Side chain swaps in a nanobody against an aldolase

The surface this nanobody covers is made mostly of loops, with a strand and a few helical residues alongside. It offers hydrophobic patches, exposed backbone and a negatively charged glutamate, and it belongs to 2-dehydro-3-deoxyphosphogluconate aldolase/(4S)-4-hydroxy-2-oxoglutarate aldolase. None of these binders has been made or assayed; all structures and binding effects are predictions.

Target sequence: MVTFGNVLRSTRLVGIVRGDGVGNTRDAVRVLFESGVRLVEVSLTGPGALEAISAVQVPDGCWLGAGTVRTRSQVSAAIAAGATFAVSPALTESVAACVDAGLPILAGAFTPTEVETALSLGVEAVKLFPASAGGPAYLSALRQPFPDVPFVPVGGVGVAEAEAYLAAGAIAVGVGSPLVGDAASGGDLTALADRAARFVTLASS

Starting nanobody: QLQLVESGGGLVQAGGSMRLSCAASRNVRFRSVGWHRQAPGKQRELVAKISVGGTDYADSVKGRFTISRDNTKNTVYLQMNSLKVEDTAVYYCAADYGFLSQPYWGQGTQVTVSS

Predicted structure:
């Protein structure tokens, strides 16, 4: 059985793509899937993001989502484009809209009160954002009163940081620039595949 | 939080057909929803499942049972054709929802196939 939650827990990695246009974004997403990254979000702040989501043929067992989803209309547009999950930077109106639509949502939160609010809204998991502001020690502190909450740290997460967050009890990590580099803006797709292999190997251990 | 209500069960003769319905209290459009069954003295087994990635069936029901989804009604159906006495069981609807896609279960509906 392949549920979003099972894939999140087992692969422990979400790829974050912000590209400069439809073609470059689509190509980067395809390489990430081919390299074993099974959860990929496309940031709506990138030009042509919705069209790129529509243009990707998503492999079996993979999930393609929309990131930086803040409004109800963006949720509707993401679903229409073919997204099967969403990620928000904060507890905006998009969170309730995703829950109402049955769409899995990783909702951004940083403080204990925001974490509690995200849980009451029915999110799939808590995006701890921006993760670099507190580091793994902050995650460890949050996990004391929230030991059963699935935290996904996002923001400034490279290979060393991903290892540290996973060791601190994160359910998964979200990785943008350290994974994607300039590959969604015309950069080297072979280098992208190499970086993806490193993160996939790390998340699999 | 999520409630699942099965209906459509009952008594049917072998070779007959029956359709089960699972009504969900919340939108399950992007969720995995499935049917399991438990015959007397046996363990609960997966029968059929529908998810974003498609459908899966137990070998024992392939070609005879069809799972489908009506997203406008938040309802999942199990069409059961060419029923056999061995299909007699309580049929349960299950769906993932919410926090880490945890499973929710309905209360079940009895299907009895007479020879």
């Amino acid at each position: 059985m392949v549920t979003f939650g099972n894939v999140l827990r087992s692969t422990r990695l979400v790829g974050i793509v912000r590209g400069d246009g439809v073609g470059n974004t689509r190509d980067a997403v395809r390489v990430l899937f081919e390299s074993g990254v099974r959860l990929v979000e496309v940031s709506l702040t990138g030009p042509g993001a919705l069209e790129a989501i529509s243009a990707v043929q998503v492999p079996d067992g993979c999930w393609l989502g929309a990131g930086t989803v803040r409004t109800r209309s963006q949720v509707s547009a993401a679903i229409a484009a073919g997204a099967t999950f969403a990620v928000s930077p904060a507890l905006t109106e998009s969170v309730a809209a995703c829950v109402d639509a049955g769409l899995p949502i990783l909702a951004g939160a940083f403080t204990p009160t925001e974490v509690e609010t995200a849980l009451s809204l029915g999110v799939e998991a808590v995006k701890l954002f921006p993760a670099s502001a507190g580091g793994p020690a902050y995650l460890s502190a949050l996990r004391q009163p929230f030991p059963d909450v699935p935290f996904v740290p996002v923001g400034g997460v490279g290979v060393a940081e991903a290892e540290a967050y996973l060791a601190a009890g994160a359910i998964a990590v979200g990785v943008g620039s350290p994974l994607v580099g300039d590959a969604a803006s015309g950069g080297d797709l072979t280098a992208l595949a190499d970086r993806a292999a490193r993160f996939v190997t790390l998340a699999s251990s | 939080q999520l409630q699942l209500v099965e209906s459509g069960g009952g008594l049917v003769q072998a070779g007959g057909s029956m359709r089960l319905s699972c009504a969900a209290s919340r939108n399950v459009r992007f969720r995995s929803v499935g049917w399991h069954r438990q015959a007397p003295g046996k363990q609960r087994e997966l029968v059929a499942k529908i998810s974003v990635g498609g459908t899966d069936y137990a070998d024992s029901v392939k070609g005879r049972f069809t799972i489908s989804r009506d997203n406008t009604k938040n309802t999942v159906y199990l069409q059961m054709n060419s029923l056999k006495v061995e299909d007699t069981a309580v049929y349960y609807c299950a769906a993932d929802y919410g926090f880490l896609s945890q499973p929710y279960w309905g209360q079940g509906t009895q299907v009895t196939v007479s020879s």

Residues are numbered sequentially along each chain, without an antibody numbering scheme. In the binder's first binding loop, CDR1, Phe30 rests on a largely hydrophobic patch and Arg31 forms a salt bridge with target Glu124. CDR2 meets target Trp63, while CDR3 reaches target Glu124 and Pro150. Each mutant adds two swaps to the current lead, initially the starting nanobody, and only an improvement is carried forward.

Is G53F+F99L a predicted gain in affinity?

Result: No, predicted affinity falls sharply. Binder Gly53 has no steady contact, while Phe99 lies against target Leu119, Val149 and Pro150. The mutant adds a ring to CDR2 and removes one from CDR3, but it cannot be placed reliably on the target, so contacts do not explain the loss.

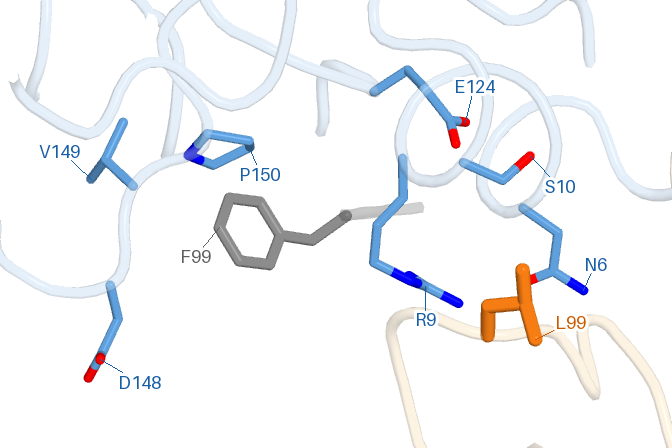
F99L overlaid on the lead's pose near target Val149 and Pro150, with the old side chain gray, the new one orange and target residues blue. The close-ups each come from a single predicted structure, whose polar contacts are dashed; some don't hold up in repeat predictions, and the text doesn't count them.

Is G98Y+L100Y expected to be a stronger or weaker binder than the current lead?

Result: Much weaker, by prediction. Binder Gly98 grazes target Gly122, Val123 and Glu124, and Leu100 touches target Pro150 while sharing a backbone hydrogen bond with Glu124. The mutant's binding position is uncertain. Two tyrosines may be too bulky for a loop that runs this close to the target.

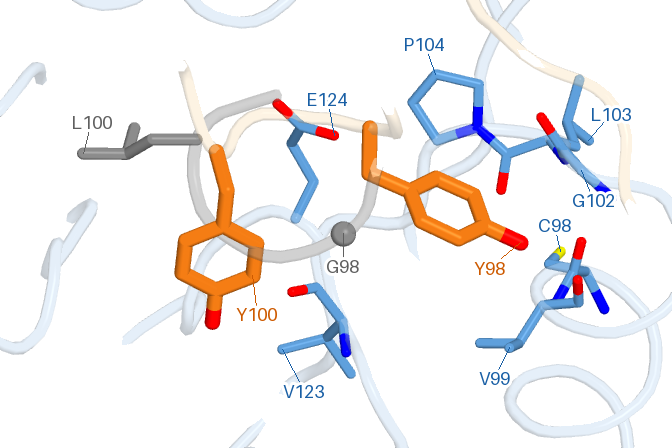
G98Y+L100Y overlaid on the lead's pose, with target Pro104, Val123 and Glu124.

Is R29V+L100Y predicted to bind the target more strongly?

Result: No, it appears to bind far more weakly. Binder Arg29 only brushes target Ile79 and Ala101, whereas Leu100 sits against target Pro150. No dependable complex emerges. L100Y is shared with the previous mutant, which makes it the likelier cause.

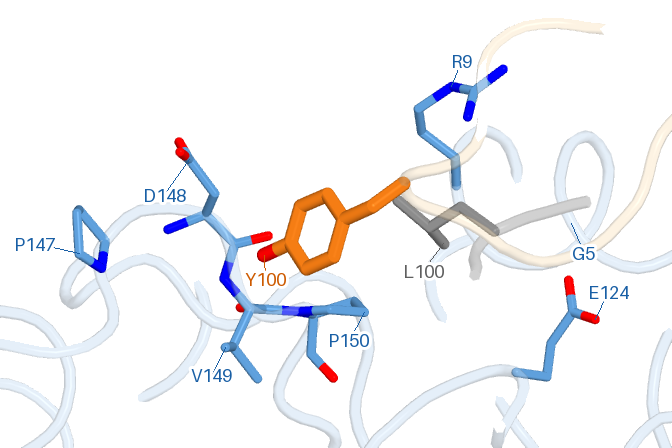
L100Y overlaid on the lead's pose, with target Glu124, Asp148 and Pro150.

Is the computed effect of S32I+D96Y on affinity positive, negative, or null?

Result: Strongly negative. Binder Ser32 and Asp96 touch the start of the target chain, at Met1 and Thr3 respectively. Larger, more hydrophobic replacements may crowd that segment, though the model is too uncertain to show it.

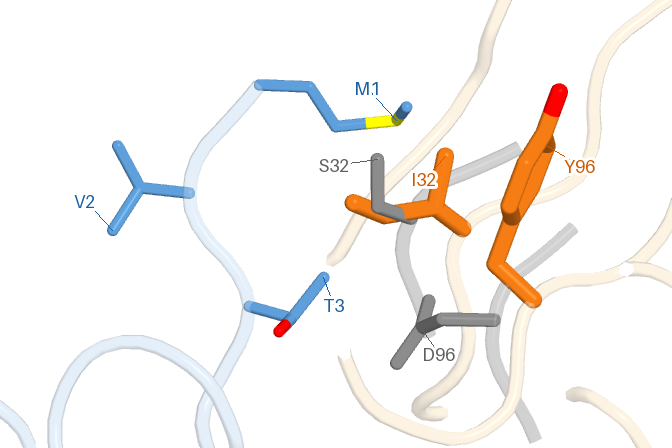
S32I+D96Y with target Met1, Val2 and Thr3.

Weaker or stronger in the prediction: the binder with D96E+L100F?

Result: Weaker. Glutamate keeps the charge of binder Asp96 but lengthens the side chain beside target Thr3, and phenylalanine replaces the leucine on target Pro150. Either could spoil the fit, and the new contacts are unresolved.

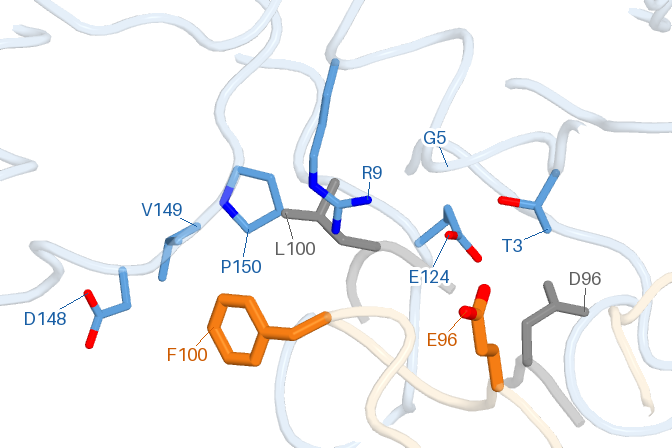
D96E+L100F with target Thr3, Glu124 and Pro150.

Is V52L+L100W a gain in modelled affinity?

Result: No, it is a large loss. Binder Val52, which rests on target Trp63 and Thr84, grows by just one carbon, while Leu100 becomes the largest aromatic residue. The mutant has no trustworthy placement, but the result adds to the suspicion that rings fit poorly at position 100.

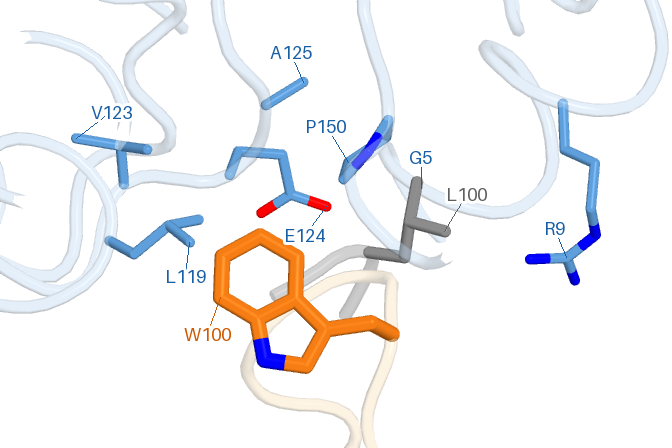
L100W overlaid on the lead's pose, with target Leu119, Glu124 and Pro150.

Is N27L+F99Y predicted to be a stronger or weaker binder than the current lead?

Result: Far weaker. Binder Asn27 hydrogen bonds to the backbone of target Ala101, which a leucine side chain cannot do. Tyrosine adds a hydroxyl to the ring that meets the hydrophobic target residues Leu119, Val149 and Pro150. Both are plausible costs, with no reliable structure to confirm either.

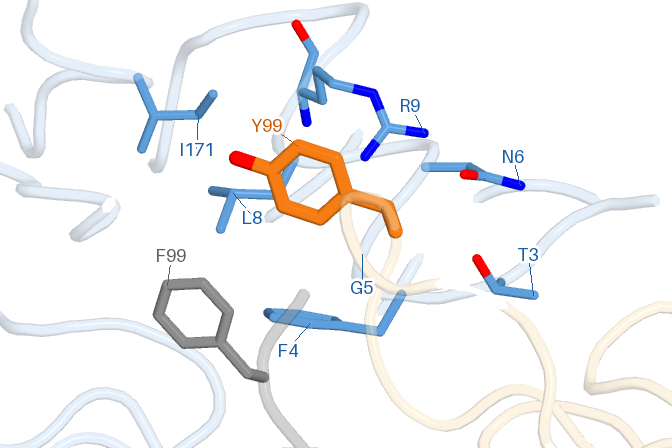
F99Y overlaid on the lead's pose, with target Phe4, Leu8 and Ile171.

Is G53F+P103T predicted to bind the target more strongly?

Result: Yes, it appears to bind much more strongly. Where binder Gly53 had no lasting contact, Phe53 lies against target Asp60, Gly61, Cys62 and Trp63. Binder Thr103 lightly touches target Met1, while the proline had no steady partner. The surface buried by the new ring is an appealing explanation, but G53F also appeared in the much poorer first mutant, so removing the proline may matter too. This mutant becomes the current lead.

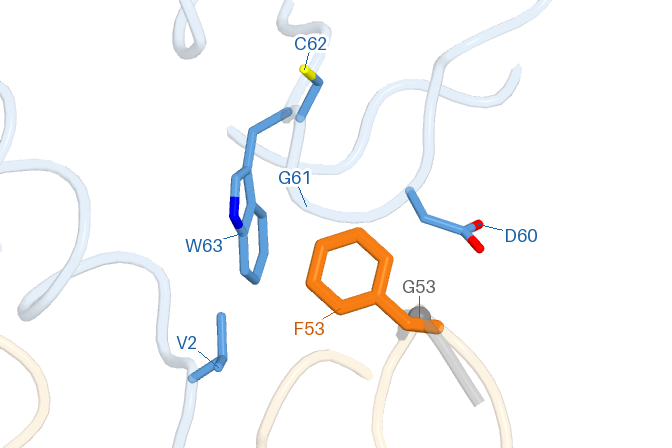
G53F with target Asp60, Gly61, Cys62 and Trp63.

Is the predicted effect of V52L+G98P on affinity positive, negative, or null?

Result: Negative, by a wide margin. The binder side chain on target Trp63 and Thr84 grows, and the glycine skimming target Gly122 to Glu124 becomes proline. The complex is left unresolved. Proline restricts the backbone and may prevent a CDR3 shape that glycine allows.

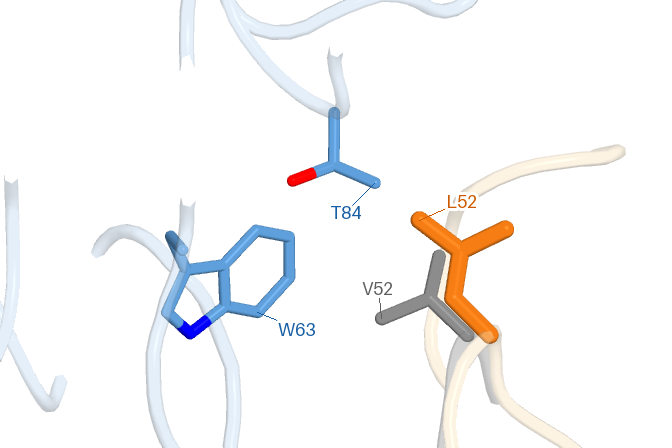
V52L overlaid on the lead's pose, with target Trp63 and Thr84.

Weaker or stronger, as modelled: the binder with G98K+S101L?

Result: Much weaker. Binder Ser101 touches target Thr3 and hydrogen bonds with target Gly5 and Glu124. Leucine has no hydroxyl for that network, and lysine puts a long side chain where binder Gly98 passes close to the target. Either could explain the loss, but the new contacts cannot be read with confidence.

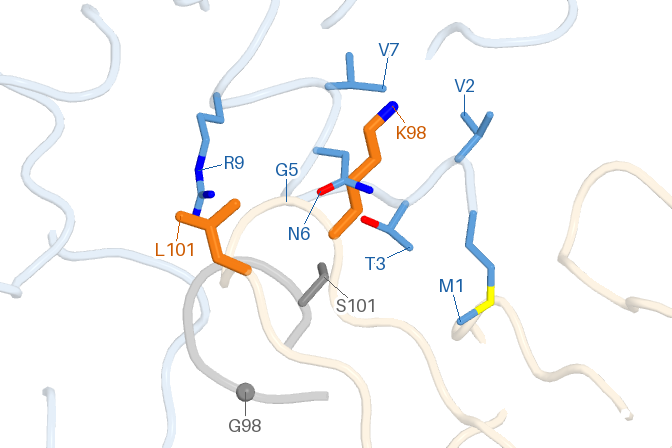
G98K+S101L overlaid on the lead's pose, with target Thr3, Gly5 and Asn6.

Is R29L+S32M a predicted gain in affinity?

Result: No, predicted affinity is about unchanged. Binder Leu29 grazes target Ala101, much as arginine grazed Ile79 and Ala101. Binder Met32 trades serine's contact with target Met1 for Val2 and Thr3. These positions seem to tolerate some change, but neither swap is kept.

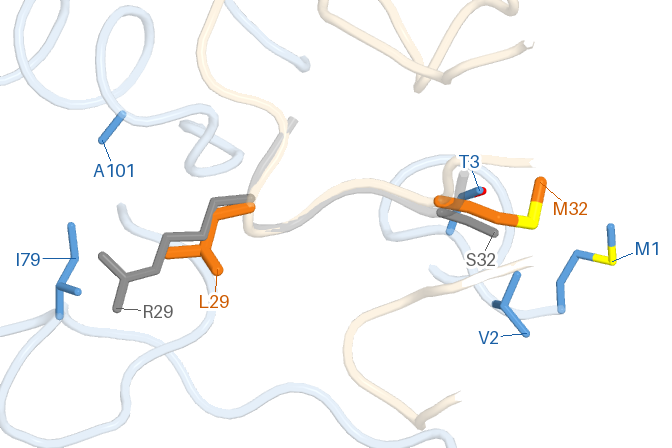
R29L+S32M with target Met1, Val2, Thr3, Ile79 and Ala101.

Is V52L+F99L expected to be a stronger or weaker binder than the current lead?

Result: Stronger, by prediction. Binder Leu52 keeps valine's partners, target Trp63 and Thr84, and Leu99 keeps phenylalanine's, target Leu119 and Pro150. Binder Phe53 loses touch with target Cys62, so the contacts alone do not explain the gain. Both swaps appeared earlier in losing pairs, a reminder that a poor pair need not condemn each member. Both are carried into the current lead.

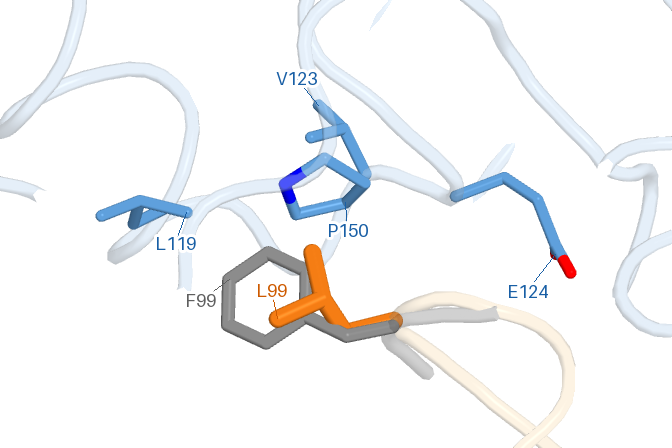
F99L with target Leu119, Val123, Glu124 and Pro150.

Is N27S+F53V predicted to bind the target more strongly?

Result: No, it appears to bind more weakly. Binder Phe53 covers target Val2, Asp60, Gly61 and Trp63, whereas valine only just reaches Asp60. Binder Ser27 stays against target Ala101 and gains a hydrogen bond to its backbone, and binder Tyr97 picks up target Gly102. Those additions apparently fail to make up for the missing ring.

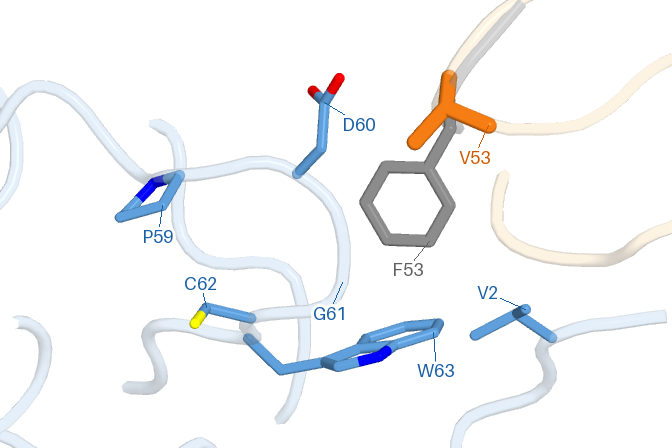
F53V with target Val2, Asp60, Gly61 and Trp63.

Is the modelled effect of F30V+Y97F on affinity positive, negative, or null?

Result: Heavily negative. Binder Phe30 nestles against target Ile79, Gly102 and Leu103, and Tyr97 hydrogen bonds to the backbone of target Val99. Shrinking one and removing the other's hydroxyl could cost both interactions, although no convincing complex is available to check.

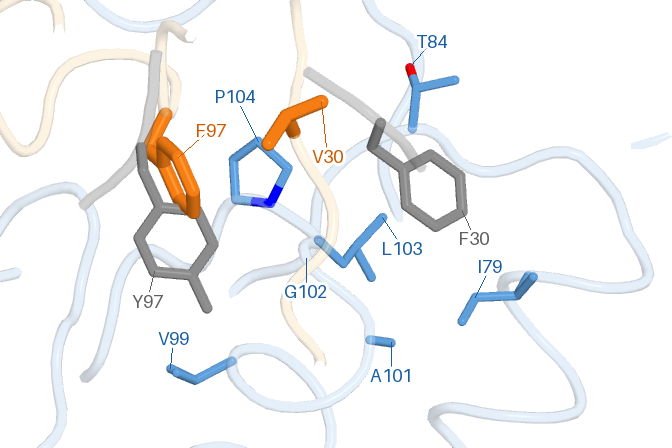
F30V+Y97F overlaid on the lead's pose, with target Ile79, Val99, Gly102 and Leu103.

Weaker or stronger in the prediction: the binder with F30I+L52F?

Result: Far weaker. The binder loses a ring beside target Ile79 and Leu103 and gains one where leucine meets target Trp63 and Thr84. Its placement becomes uncertain. Both positions stay hydrophobic, which suggests that shape matters at one or both.

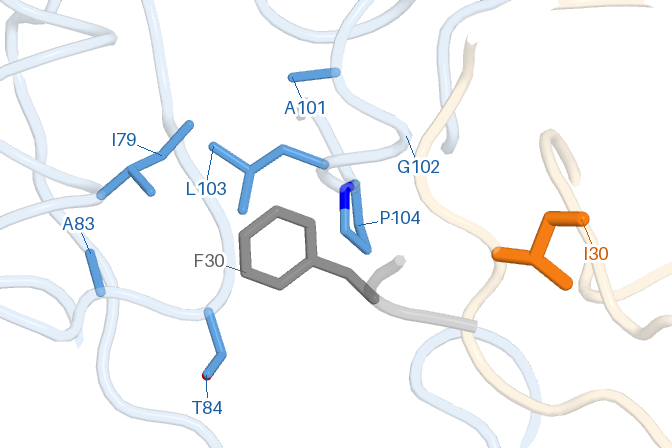
F30I overlaid on the lead's pose, with target Ile79, Thr84 and Leu103.

Is L99F+L100F a gain in computed affinity?

Result: No, computed affinity drops steeply. Binder Phe99 retains target Leu119 and Pro150 and adds Glu124. Binder Phe100 keeps target Pro150 but exchanges Ile171 for Asp148 and loses the backbone hydrogen bond with Glu124. Binder Ser101 also loses its backbone bond to Glu124 and its contact with target Thr3. The rings seem to disturb CDR3's grip, outweighing a hydrogen bond gained between binder Asn27 and target Ala101.

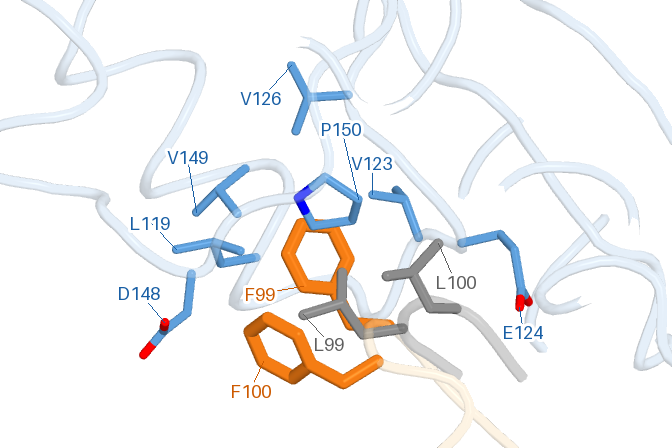
L99F+L100F with target Leu119, Glu124, Asp148 and Pro150.

Is F30Y+L100F predicted to be a stronger or weaker binder than the current lead?

Result: Much weaker. Tyrosine brings a hydroxyl to the ring beside target Ile79 and Leu103, and phenylalanine replaces the leucine on target Pro150 and Ile171. The mutant settles into no clear binding position. With L100F already suspect, the cost of Tyr30 remains unknown.

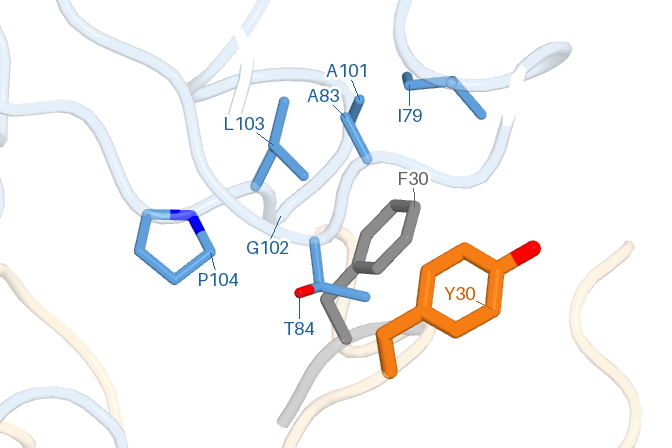
F30Y overlaid on the lead's pose, with target Ile79, Gly102 and Leu103.

Is F53G+L99F predicted to bind the target more strongly?

Result: No, it appears to bind far more weakly. Both swaps restore starting residues. Binder Gly53 gives up the ring's contacts with target Val2, Asp60, Gly61 and Trp63, while Phe99 keeps target Leu119 and Pro150 and adds Val149. The vacated patch is the likelier cause, though the swaps are not separated.

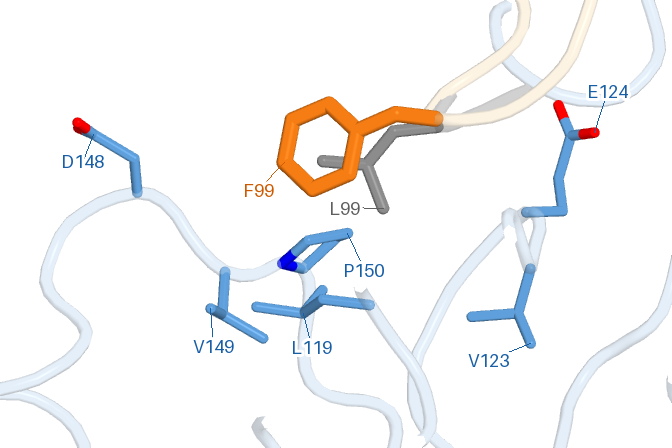
L99F with target Leu119, Val149 and Pro150.

The best design overall carries V52L+G53F+F99L+P103T. It is predicted to bind far better than the starting nanobody, and its interface is modelled with confidence.

Final nanobody: QLQLVESGGGLVQAGGSMRLSCAASRNVRFRSVGWHRQAPGKQRELVAKISLFGTDYADSVKGRFTISRDNTKNTVYLQMNSLKVEDTAVYYCAADYGLLSQTYWGQGTQVTVSS

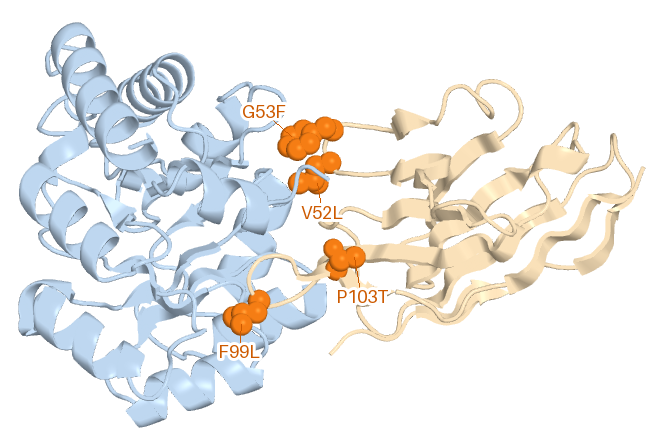
The final complex, with the target pale blue, the binder pale orange and the side chains of V52L+G53F+F99L+P103T as orange spheres.

Against this target, the predictions favor well-sized hydrophobic side chains around a polar anchor at target Glu124. Binder Arg31 supplies the salt bridge to it, Leu100 a backbone hydrogen bond, and the small, polar Ser101 further hydrogen bonds. Binder Tyr97 adds a bond to the backbone of target Val99, and Asp96 rests against target Thr3.

Around that anchor, the favored binder has phenylalanine at 30 for target Ile79 and Leu103, and at 53 for the patch around target Asp60 and Trp63. It has leucine at 52 for target Trp63 and Thr84, at 99 for Leu119 and Pro150, and at 100 for Pro150 and Ile171. Binder Thr103 accompanies these, with its own contribution unknown.

The predictions argue most consistently against an aromatic residue at binder position 100, since every mutant with one fares worse. They also caution against replacing binder Gly98, Phe30 or Ser101, or shrinking Phe53. Because every swap comes with a partner, these preferences are best treated as a combination that works together in the model.